Editing a nanobody against a DUF333 domain-containing protein

The target, a DUF333 domain-containing protein from Micrococcales, had this sequence: MGRIRRMVGVGLLAGASLGLAACSEPAAPPAASDPATSAADMAEAATYCEQKGGEVQQRQPAWRTNLAEEDWVPLGDPVAVCRFQTLDDEADSRIYVDLVTISSDEPTLAALAYLSRAEIPDDPPGNPASALCSSLGGTTSFGPSADGGGLTSADDPDDPVVAPCTFADGSFIDEWGIAYYGEGTVRGIDLSGVFSFDRSTLPEVF

The starting binder, a nanobody, had this sequence: DVQLVESGGGLVQPGGSLRLSCAASESIVSKYYMAWYRQGPGEQRELVAVILTDGSTIYADSVKGRFTISRDNAKNMVYLLMSNLRPEDTAVYYCNRLFFGPWGQGTQVTVSS

Backbone model:
């Protein structure tokens, strides 16, 4: 059973006689709008992130992040990520991954995309990492690309906005983390040794 | 050089059903995660459904409960059963190994009254 549950956050109503519960929010990935992931499950995931040397962060999806911060438009509910940083006197780097993805005993699409080591397409239109994400069937931004979008944090001065690649199961991962890994460069920490699931059960291509 | 050929698309009324087929040139369906993608007019290609080697499945939220991916390892076939079709399901549908492979021509699905 390898499914990851995704639900919209606030009561699901079939043929709702209570129209007030119908949220009309734009479809902004990642949409973690269902309270189905229990507080206990999230606490276990947070513990796993920290045991692997990561930092748990809550991030607000937002649009218009290329503008001044007061003009940013929040979209949907906050999401949890695991941040890994390589500390190095000469250089450091970071990778951000969906908290559930790092701790799940079954692979998410984001984990599989990372393990695929997919290469940036030849002659990519615009941002190479976004082009890779799109070629994998993921989505990269909220709203019109000219205004930007991503996962925001007031508490992370290194990366106040992170651009995720988001997949159909709602899982996501730092778009540049995938792109560099496909080119042979590890950002933050090599996630292939961090994911909770047993990689040996996957097809050899992963 | 693996080849994957999609078929079964067509015109269908809203609420209707279609079954797409994907024929593989070799015994790859049992060895790889297989996926259906779609690309609507003026849209980016999106992942719609995945079937893992253990038979478990993943679906985009927009199609969950209406679409069913399946496979026949003996025939090297992957299928997508689409039910309760809506105009927004109009797209070219592509089959591939998850996250890889050159793209075929796809098969057009048009949902229109």
């Amino acid at each position: 059973m390898g499914r990851i549950r995704r639900m919209v956050g606030v009561g699901l109503l079939a043929g709702a006689s209570l129209g007030l519960a119908a949220c009309s929010e734009p479809a902004a990935p990642p949409a973690a709008s269902d309270p189905a992931t229990s507080a206990a499950d999230m606490a276990e995931a947070a513990t796993y992130c920290e045991q692997k040397g990561g930092e748990v962060q809550q991030r607000q999806p937002a649009w218009r992040t290329n503008l001044a911060e007061e003009d940013w438009v929040p979209l949907g509910d906050p999401v949890a990520v695991c941040r890994f940083q390589t500390l190095d006197d000469e250089a450091d780097s970071r990778i951000y991954v969906d908290l559930v993805t790092i701790s799940s005993d079954e692979p998410t699409l984001a984990a599989l995309a990372y393990l695929s080591r997919a290469e940036i397409p030849d002659d990519p239109p615009g941002n190479p990492a976004s082009a890779l994400c799109s070629s994998l069937g993921g989505t990269t931004s909220f709203g019109p690309s000219a205004d930007g979008g991503g996962l925001t944090s007031a508490d992370d001065p290194d990366d106040p906005v992170v651009a995720p690649c988001t997949f159909a199961d709602g899982s996501f991962i730092d778009e540049w983390g995938i792109a560099y890994y496909g080119e042979g460069t590890v950002r933050g920490i090599d996630l292939s040794g961090v994911f909770s699931f047993d990689r040996s059960t996957l097809p050899e291509v992963f | 050089d693996v080849q994957l050929v999609e078929s079964g698309g067509g015109l269908v009324q809203p609420g209707g059903s279609l079954r797409l087929s994907c024929a593989a040139s070799e015994s790859i369906v049992s060895k790889y995660y297989m996926a259906w993608y779609r690309q609507g007019p003026g849209e980016q290609r999106e992942l719609v459904a995945v079937i893992l080697t253990d038979g478990s499945t993943i679906y985009a939220d927009s199609v969950k409960g209406r679409f069913t991916i399946s496979r026949d390892n003996a025939k090297n076939m992957v299928y997508l059963l689409m039910s309760n079709l809506r105009p927004e399901d109009t797209a070219v549908y592509y089959c591939n190994r998850l996250f890889f492979g050159p793209w075929g021509q796809g098969t057009q699905v048009t949902v229109s009254s």

The site combined helical target residues, including Leu109, Leu112, Ala113, Ser116 and Leu136, with loops bearing Pro107, Ala168 and Asp169, and the chain's end, from Thr201 to Phe206. Numbering runs sequentially along each chain and follows no antibody scheme. Every binder residue named here is numbered 100 or below, and every target residue above 100. All structures and binding effects were predicted by computation, not measured in a laboratory.

Consider first Tyr33Ile with Ser56Gly. Tyr33, in the binder's CDR1 loop, lay against target Leu112, Pro203 and Phe206, while Ser56 in CDR2 had no lasting contact. Relative to the starting design, predicted affinity rose, and this variant became the current lead. Ile33 kept the same partners, and Gly56 stayed free of the target. The binder shifted: Leu98 left target Leu109, Leu52 reached Pro107, and Thr53 met Pro203 and hydrogen-bonded to the Thr201 backbone. Closer seating of CDR2 may explain the gain, but neither edit could be credited alone.

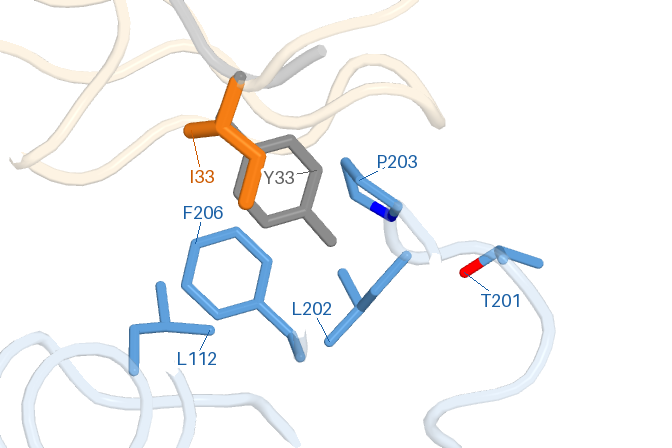
Tyr33Ile near target Leu112, Pro203 and Phe206, with the old side chain gray, the new one orange and target residues blue. Here and below, any dashes link polar atoms that lie close in one sampled model; the text follows the consensus of the predictions, so the two can differ.

The next variant paired Tyr32Val with Ile58Met. Tyr32 in CDR1 grazed target Pro203, and Ile58 in CDR2 rested on Leu109 and Asp169. The pair seemed unfavorable to predicted binding. Val32 remained marginal, while Met58 kept Leu109 but traded Asp169 for Pro107. The binder moved, gaining framework contacts with target Gly137 but separating Ile33 from Leu112 and Leu52 from Pro107. Flexible methionine may have held CDR2 less well, though either edit could have been responsible.

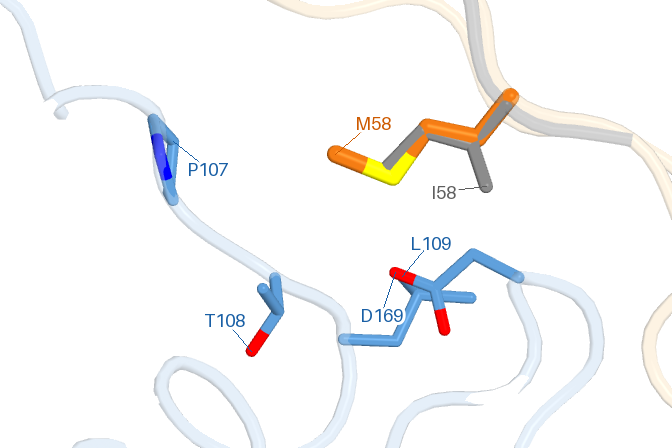
Ile58Met near target Pro107, Leu109 and Asp169, with the old binder laid onto the new pose.

Phe100Lys replaced a CDR3 residue that had no persistent hold on the target. The prediction was an improvement on the current lead, and the edit was carried forward. Lys100 lay against target Phe206 and hydrogen-bonded to its backbone. Elsewhere, Phe99 gained target Ser116 and Ile33 lost Leu112. Lysine probably suited this spot because its long stem can pack against a ring while its charged tip reaches backbone oxygen.

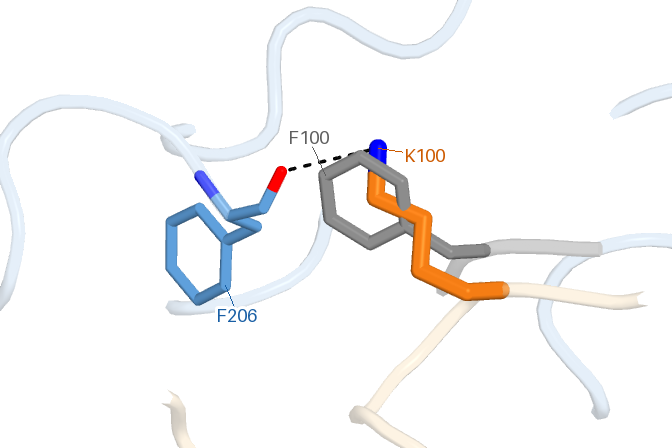
Phe100Lys beside target Phe206.

Ile58Gln put a polar side chain in place of the isoleucine touching target Leu109 and Asp169. This variant was predicted to bind worse. Gln58 kept Leu109 and hydrogen-bonded to the Pro107 backbone, and Leu52 reached Leu112, but the Asp169 contact disappeared. A new hydrogen bond must repay the cost of stripping water from its partners, and this one apparently did not make up for the lost nonpolar packing.

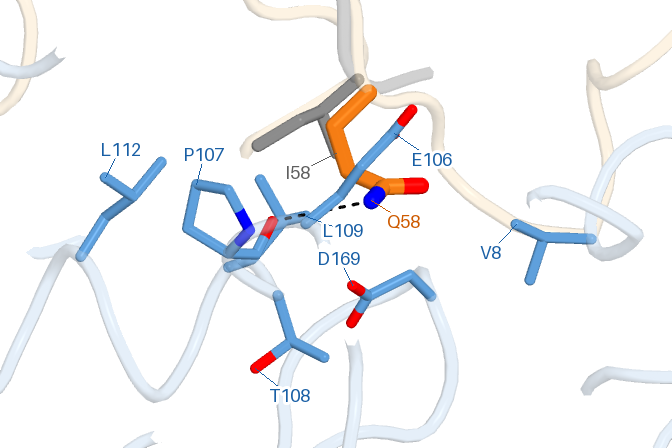
Ile58Gln among target Pro107, Leu109 and Asp169.

Now take Lys31Trp with Ile58Leu. Lys31 in CDR1 only brushed target Pro203, while Ile58 spanned Leu109 and Asp169. Computed affinity fell below that of the current lead. Trp31 made no more of Pro203 than lysine had. Leu58 touched Thr108 and Leu109 but missed Asp169, and Leu52 lost Pro107. Since leucine and isoleucine differ only in branching, shape may have mattered at position 58, although the tryptophan's effect could not be separated.

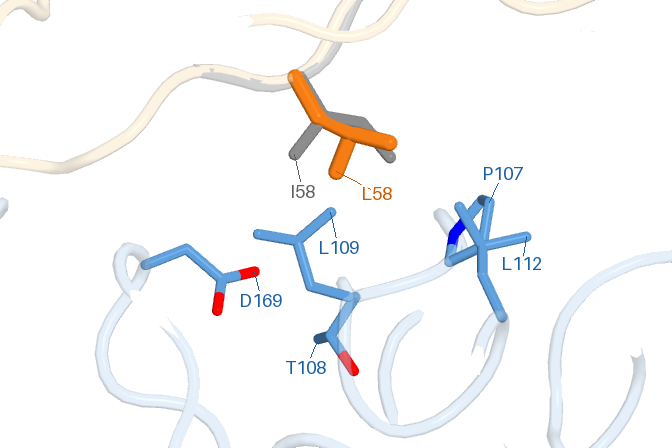
Ile58Leu near target Thr108, Leu109 and Asp169, with the old binder laid onto the new pose.

Thr53Ile and Ile58Phe both altered CDR2. Thr53 touched target Pro203 and hydrogen-bonded to the Thr201 backbone, and Ile58 sat on Leu109 and Asp169. Together the edits appeared highly unfavorable to modelled binding. No reliable arrangement of the complex emerged, so new contacts could not be read. Isoleucine lacks threonine's hydroxyl, and a ring might have crowded position 58; either could have unseated the loop.

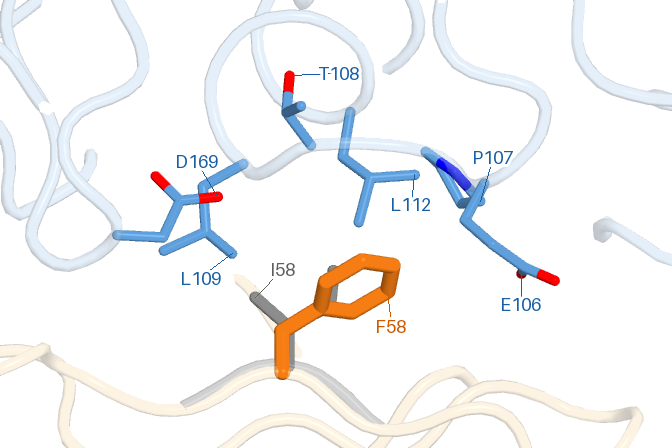
Ile58Phe near target Pro107, Leu109 and Asp169, with the variant laid onto the earlier design's pose.

Another variant combined Tyr32Glu with Leu52Trp. In the current lead, Tyr32 leaned on target Phe206, and Leu52 in CDR2 touched Pro107 and Leu202. The computed result was a large regression. Glu32 scarcely reached Pro203, and Trp52 kept Pro107 but exchanged Leu202 for Leu112. The binder shifted toward target Ser134 and Gly137, and Lys100 left Phe206. Framework residue Asp61 lost both its contact with Asp169 and its backbone hydrogen bond to Ala168. The bulky tryptophan plausibly displaced the binder, though the glutamate may have contributed.

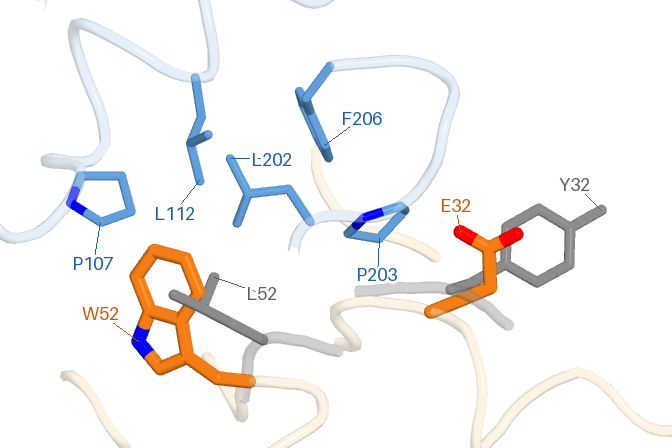
Leu52Trp and Tyr32Glu near target Pro107, Leu112, Leu202 and Phe206.

Leu52Ile changed only the branching of the side chain between target Pro107 and Leu202. This variant was expected to bind about as well as the current lead, which was retained. Ile52 kept Leu202 but lost Pro107, and Lys100 no longer packed against Phe206. Neither contact seemed essential while position 52 remained similar in size and nonpolar.

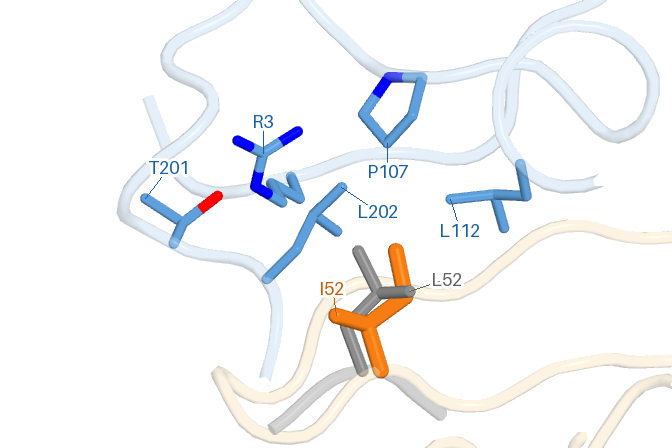
Leu52Ile near target Pro107 and Leu202.

Consider Leu98Phe with Phe99Leu, an exchange of neighbors in CDR3. Leu98 touched target Leu112 and Phe206, and Phe99 covered Leu112, Ala113, Ser116 and Leu136. Predicted affinity dropped sharply. In a shifted complex, Phe98 kept leucine's partners and added Ala113, but Leu99 reached only Ser116 and Leu136. Although composition was unchanged, this helical surface seemed to need the ring at 99, the smaller residue at 98, or both.

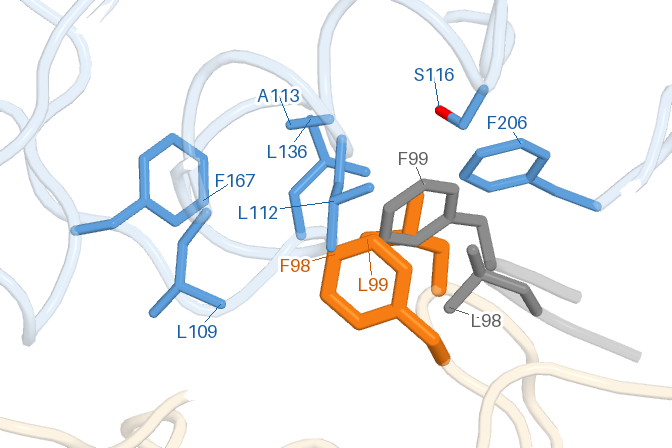
Phe99Leu and Leu98Phe against target Leu112, Ala113, Ser116, Leu136 and Phe206.

Leu52Phe introduced a ring where leucine met target Pro107 and Leu202. It proved highly unfavorable to predicted binding. Phe52 abandoned both partners for Leu112, and the binder moved. Leu98 gained Leu109 and Phe99 gained Phe167, but Thr53 left Pro203, Asp61 left Asp169, and Lys100 left Phe206. Taken with the tryptophan and isoleucine variants, this single edit suggested that position 52 had room for a branched aliphatic side chain but not an aromatic one.

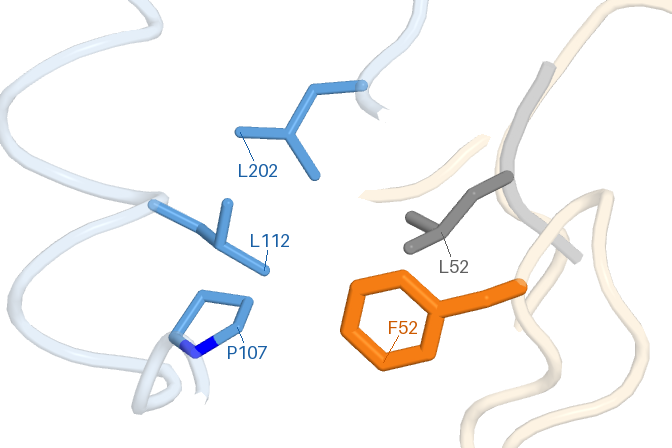
Leu52Phe near target Pro107, Leu112 and Leu202.

Ile33Met lengthened the side chain lying on target Pro203 and Phe206. The prediction showed essentially no change from the current lead, so isoleucine stayed. Met33 kept both partners and added Leu112. The extra reach may have been offset by the cost of immobilizing a more flexible side chain.

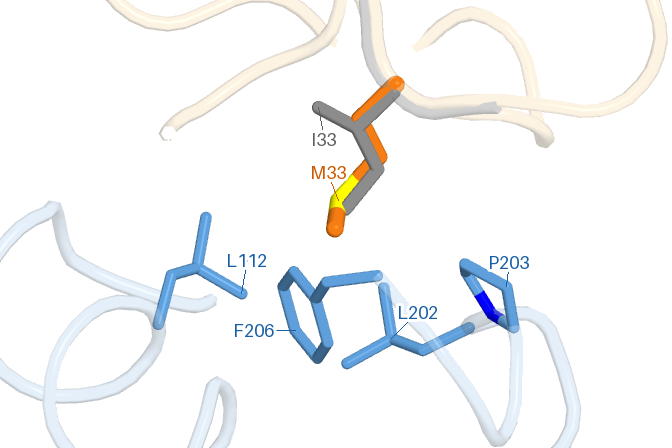
Ile33Met beside target Leu112, Pro203 and Phe206.

Tyr32Ile with Leu98Asp changed two residues near target Phe206. Both had touched its ring, and Leu98 also contacted Leu112. This variant was predicted to bind far worse, and it yielded no trustworthy structure of the complex. Burying a negative charge between nonpolar side chains is costly, which made Asp98 the likelier cause, but the two edits were not tested apart.

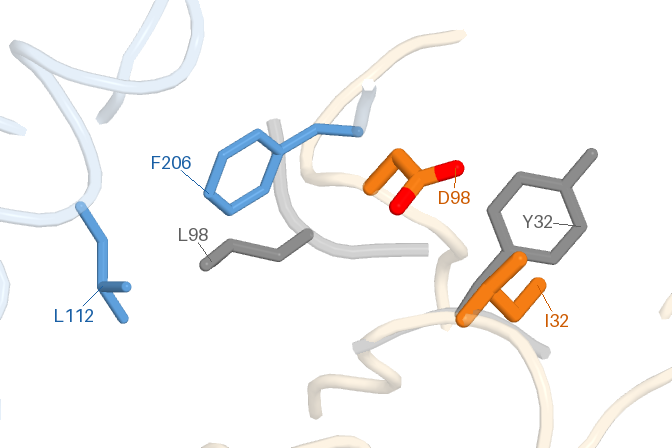
Leu98Asp and Tyr32Ile near target Leu112 and Phe206, with the variant laid onto the earlier design's pose.

Next came Asp54Gln, at a CDR2 residue that touched and hydrogen-bonded to target Thr201. Computed affinity was neither clearly raised nor lowered, and the edit was not kept. Gln54 preserved the contact without the hydrogen bond. That bond probably contributed little, perhaps because water could readily replace it.

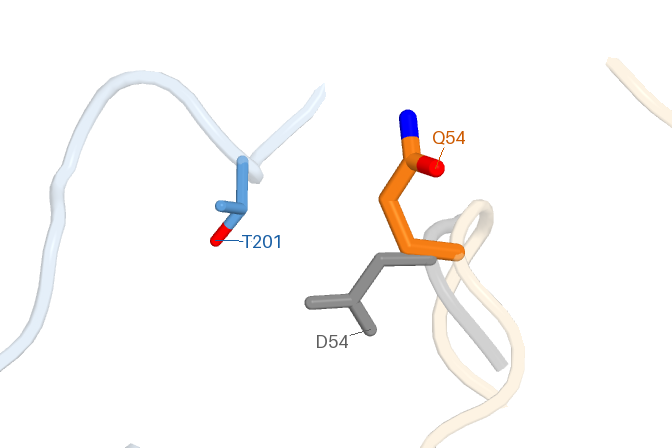
Asp54Gln beside target Thr201.

Lys31Ser with Tyr32Ser shortened two CDR1 side chains. Lys31 skimmed target Pro203, and Tyr32 rested on Phe206. The pair seemed favorable to predicted binding, and this variant became the current lead. Ser31 still only skimmed Pro203, while Ser32 had no lasting contact, so the contacts did not explain the gain. Small polar residues may have suited the edge of the interface, but neither edit was isolated.

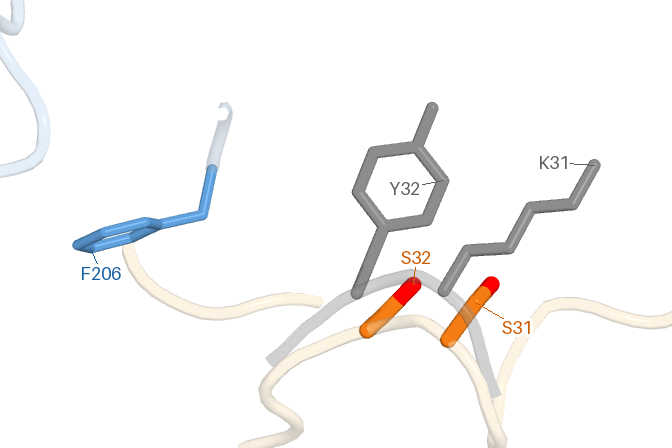
Tyr32Ser and Lys31Ser near target Phe206.

Leu98Gly removed the CDR3 side chain that now touched target Leu112. The modelled outcome was a large regression from the current lead, with no dependable placement of the binder. Glycine probably left a gap and loosened the loop carrying Phe99. This single edit supported a need for nonpolar bulk at position 98.

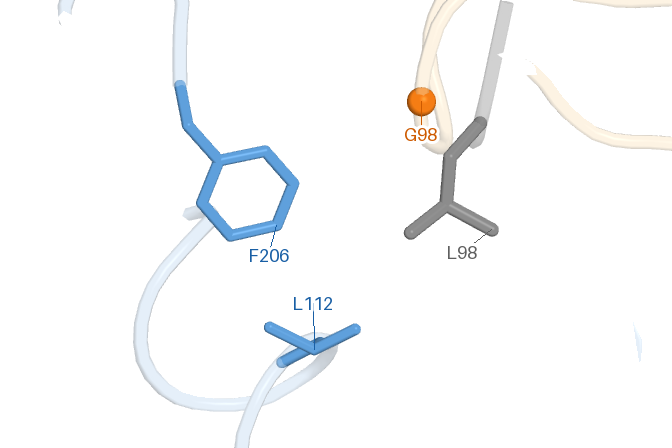
Leu98Gly near target Leu112 and Phe206, with the variant laid onto the earlier design's pose.

The best design carried Lys31Ser, Tyr32Ser, Tyr33Ile, Ser56Gly and Phe100Lys. It was predicted to bind far better than the starting nanobody, through a confidently modelled interface.

Its sequence was: DVQLVESGGGLVQPGGSLRLSCAASESIVSSSIMAWYRQGPGEQRELVAVILTDGGTIYADSVKGRFTISRDNAKNMVYLLMSNLRPEDTAVYYCNRLFKGPWGQGTQVTVSS

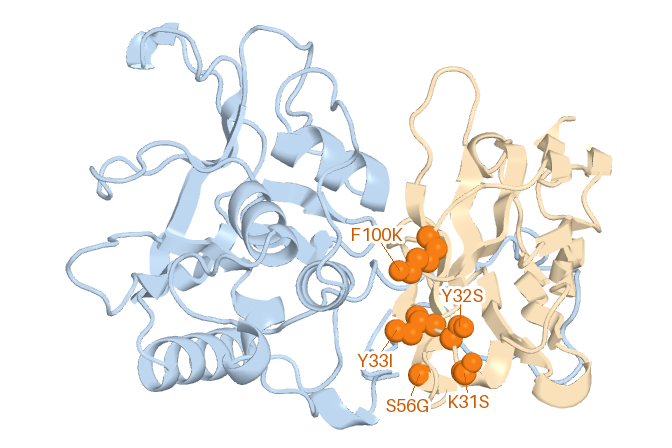
The whole final complex, with the target pale blue, the binder pale orange and the side chains that differ from the start as orange spheres.

The predictions favored a binder with a closely fitted nonpolar center. In CDR3, that meant Leu98 on target Leu112 and Phe99 across Leu112, Ala113, Ser116, Leu136 and Phe206. Isoleucine or methionine at binder position 33 covered target Pro203 and Phe206, and leucine or isoleucine at 52 met Leu202. Ile58 fared best against target Leu109 and Asp169, with framework Leu47 and Val50 also resting on Leu109.

Around this center, the favored design used Thr53 and Asp61 to hydrogen-bond to the target backbone at Thr201 and Ala168, with lysine at 100 beside Phe206 and small serines at 31 and 32. The predictions argued against aromatic rings at 52, glutamine at 58 and glycine at 98. Less certainly, because the edits came in pairs, they also disfavored the other replacements at 58, a charge at 98, swapping residues 98 and 99, and losing the hydroxyl at 53.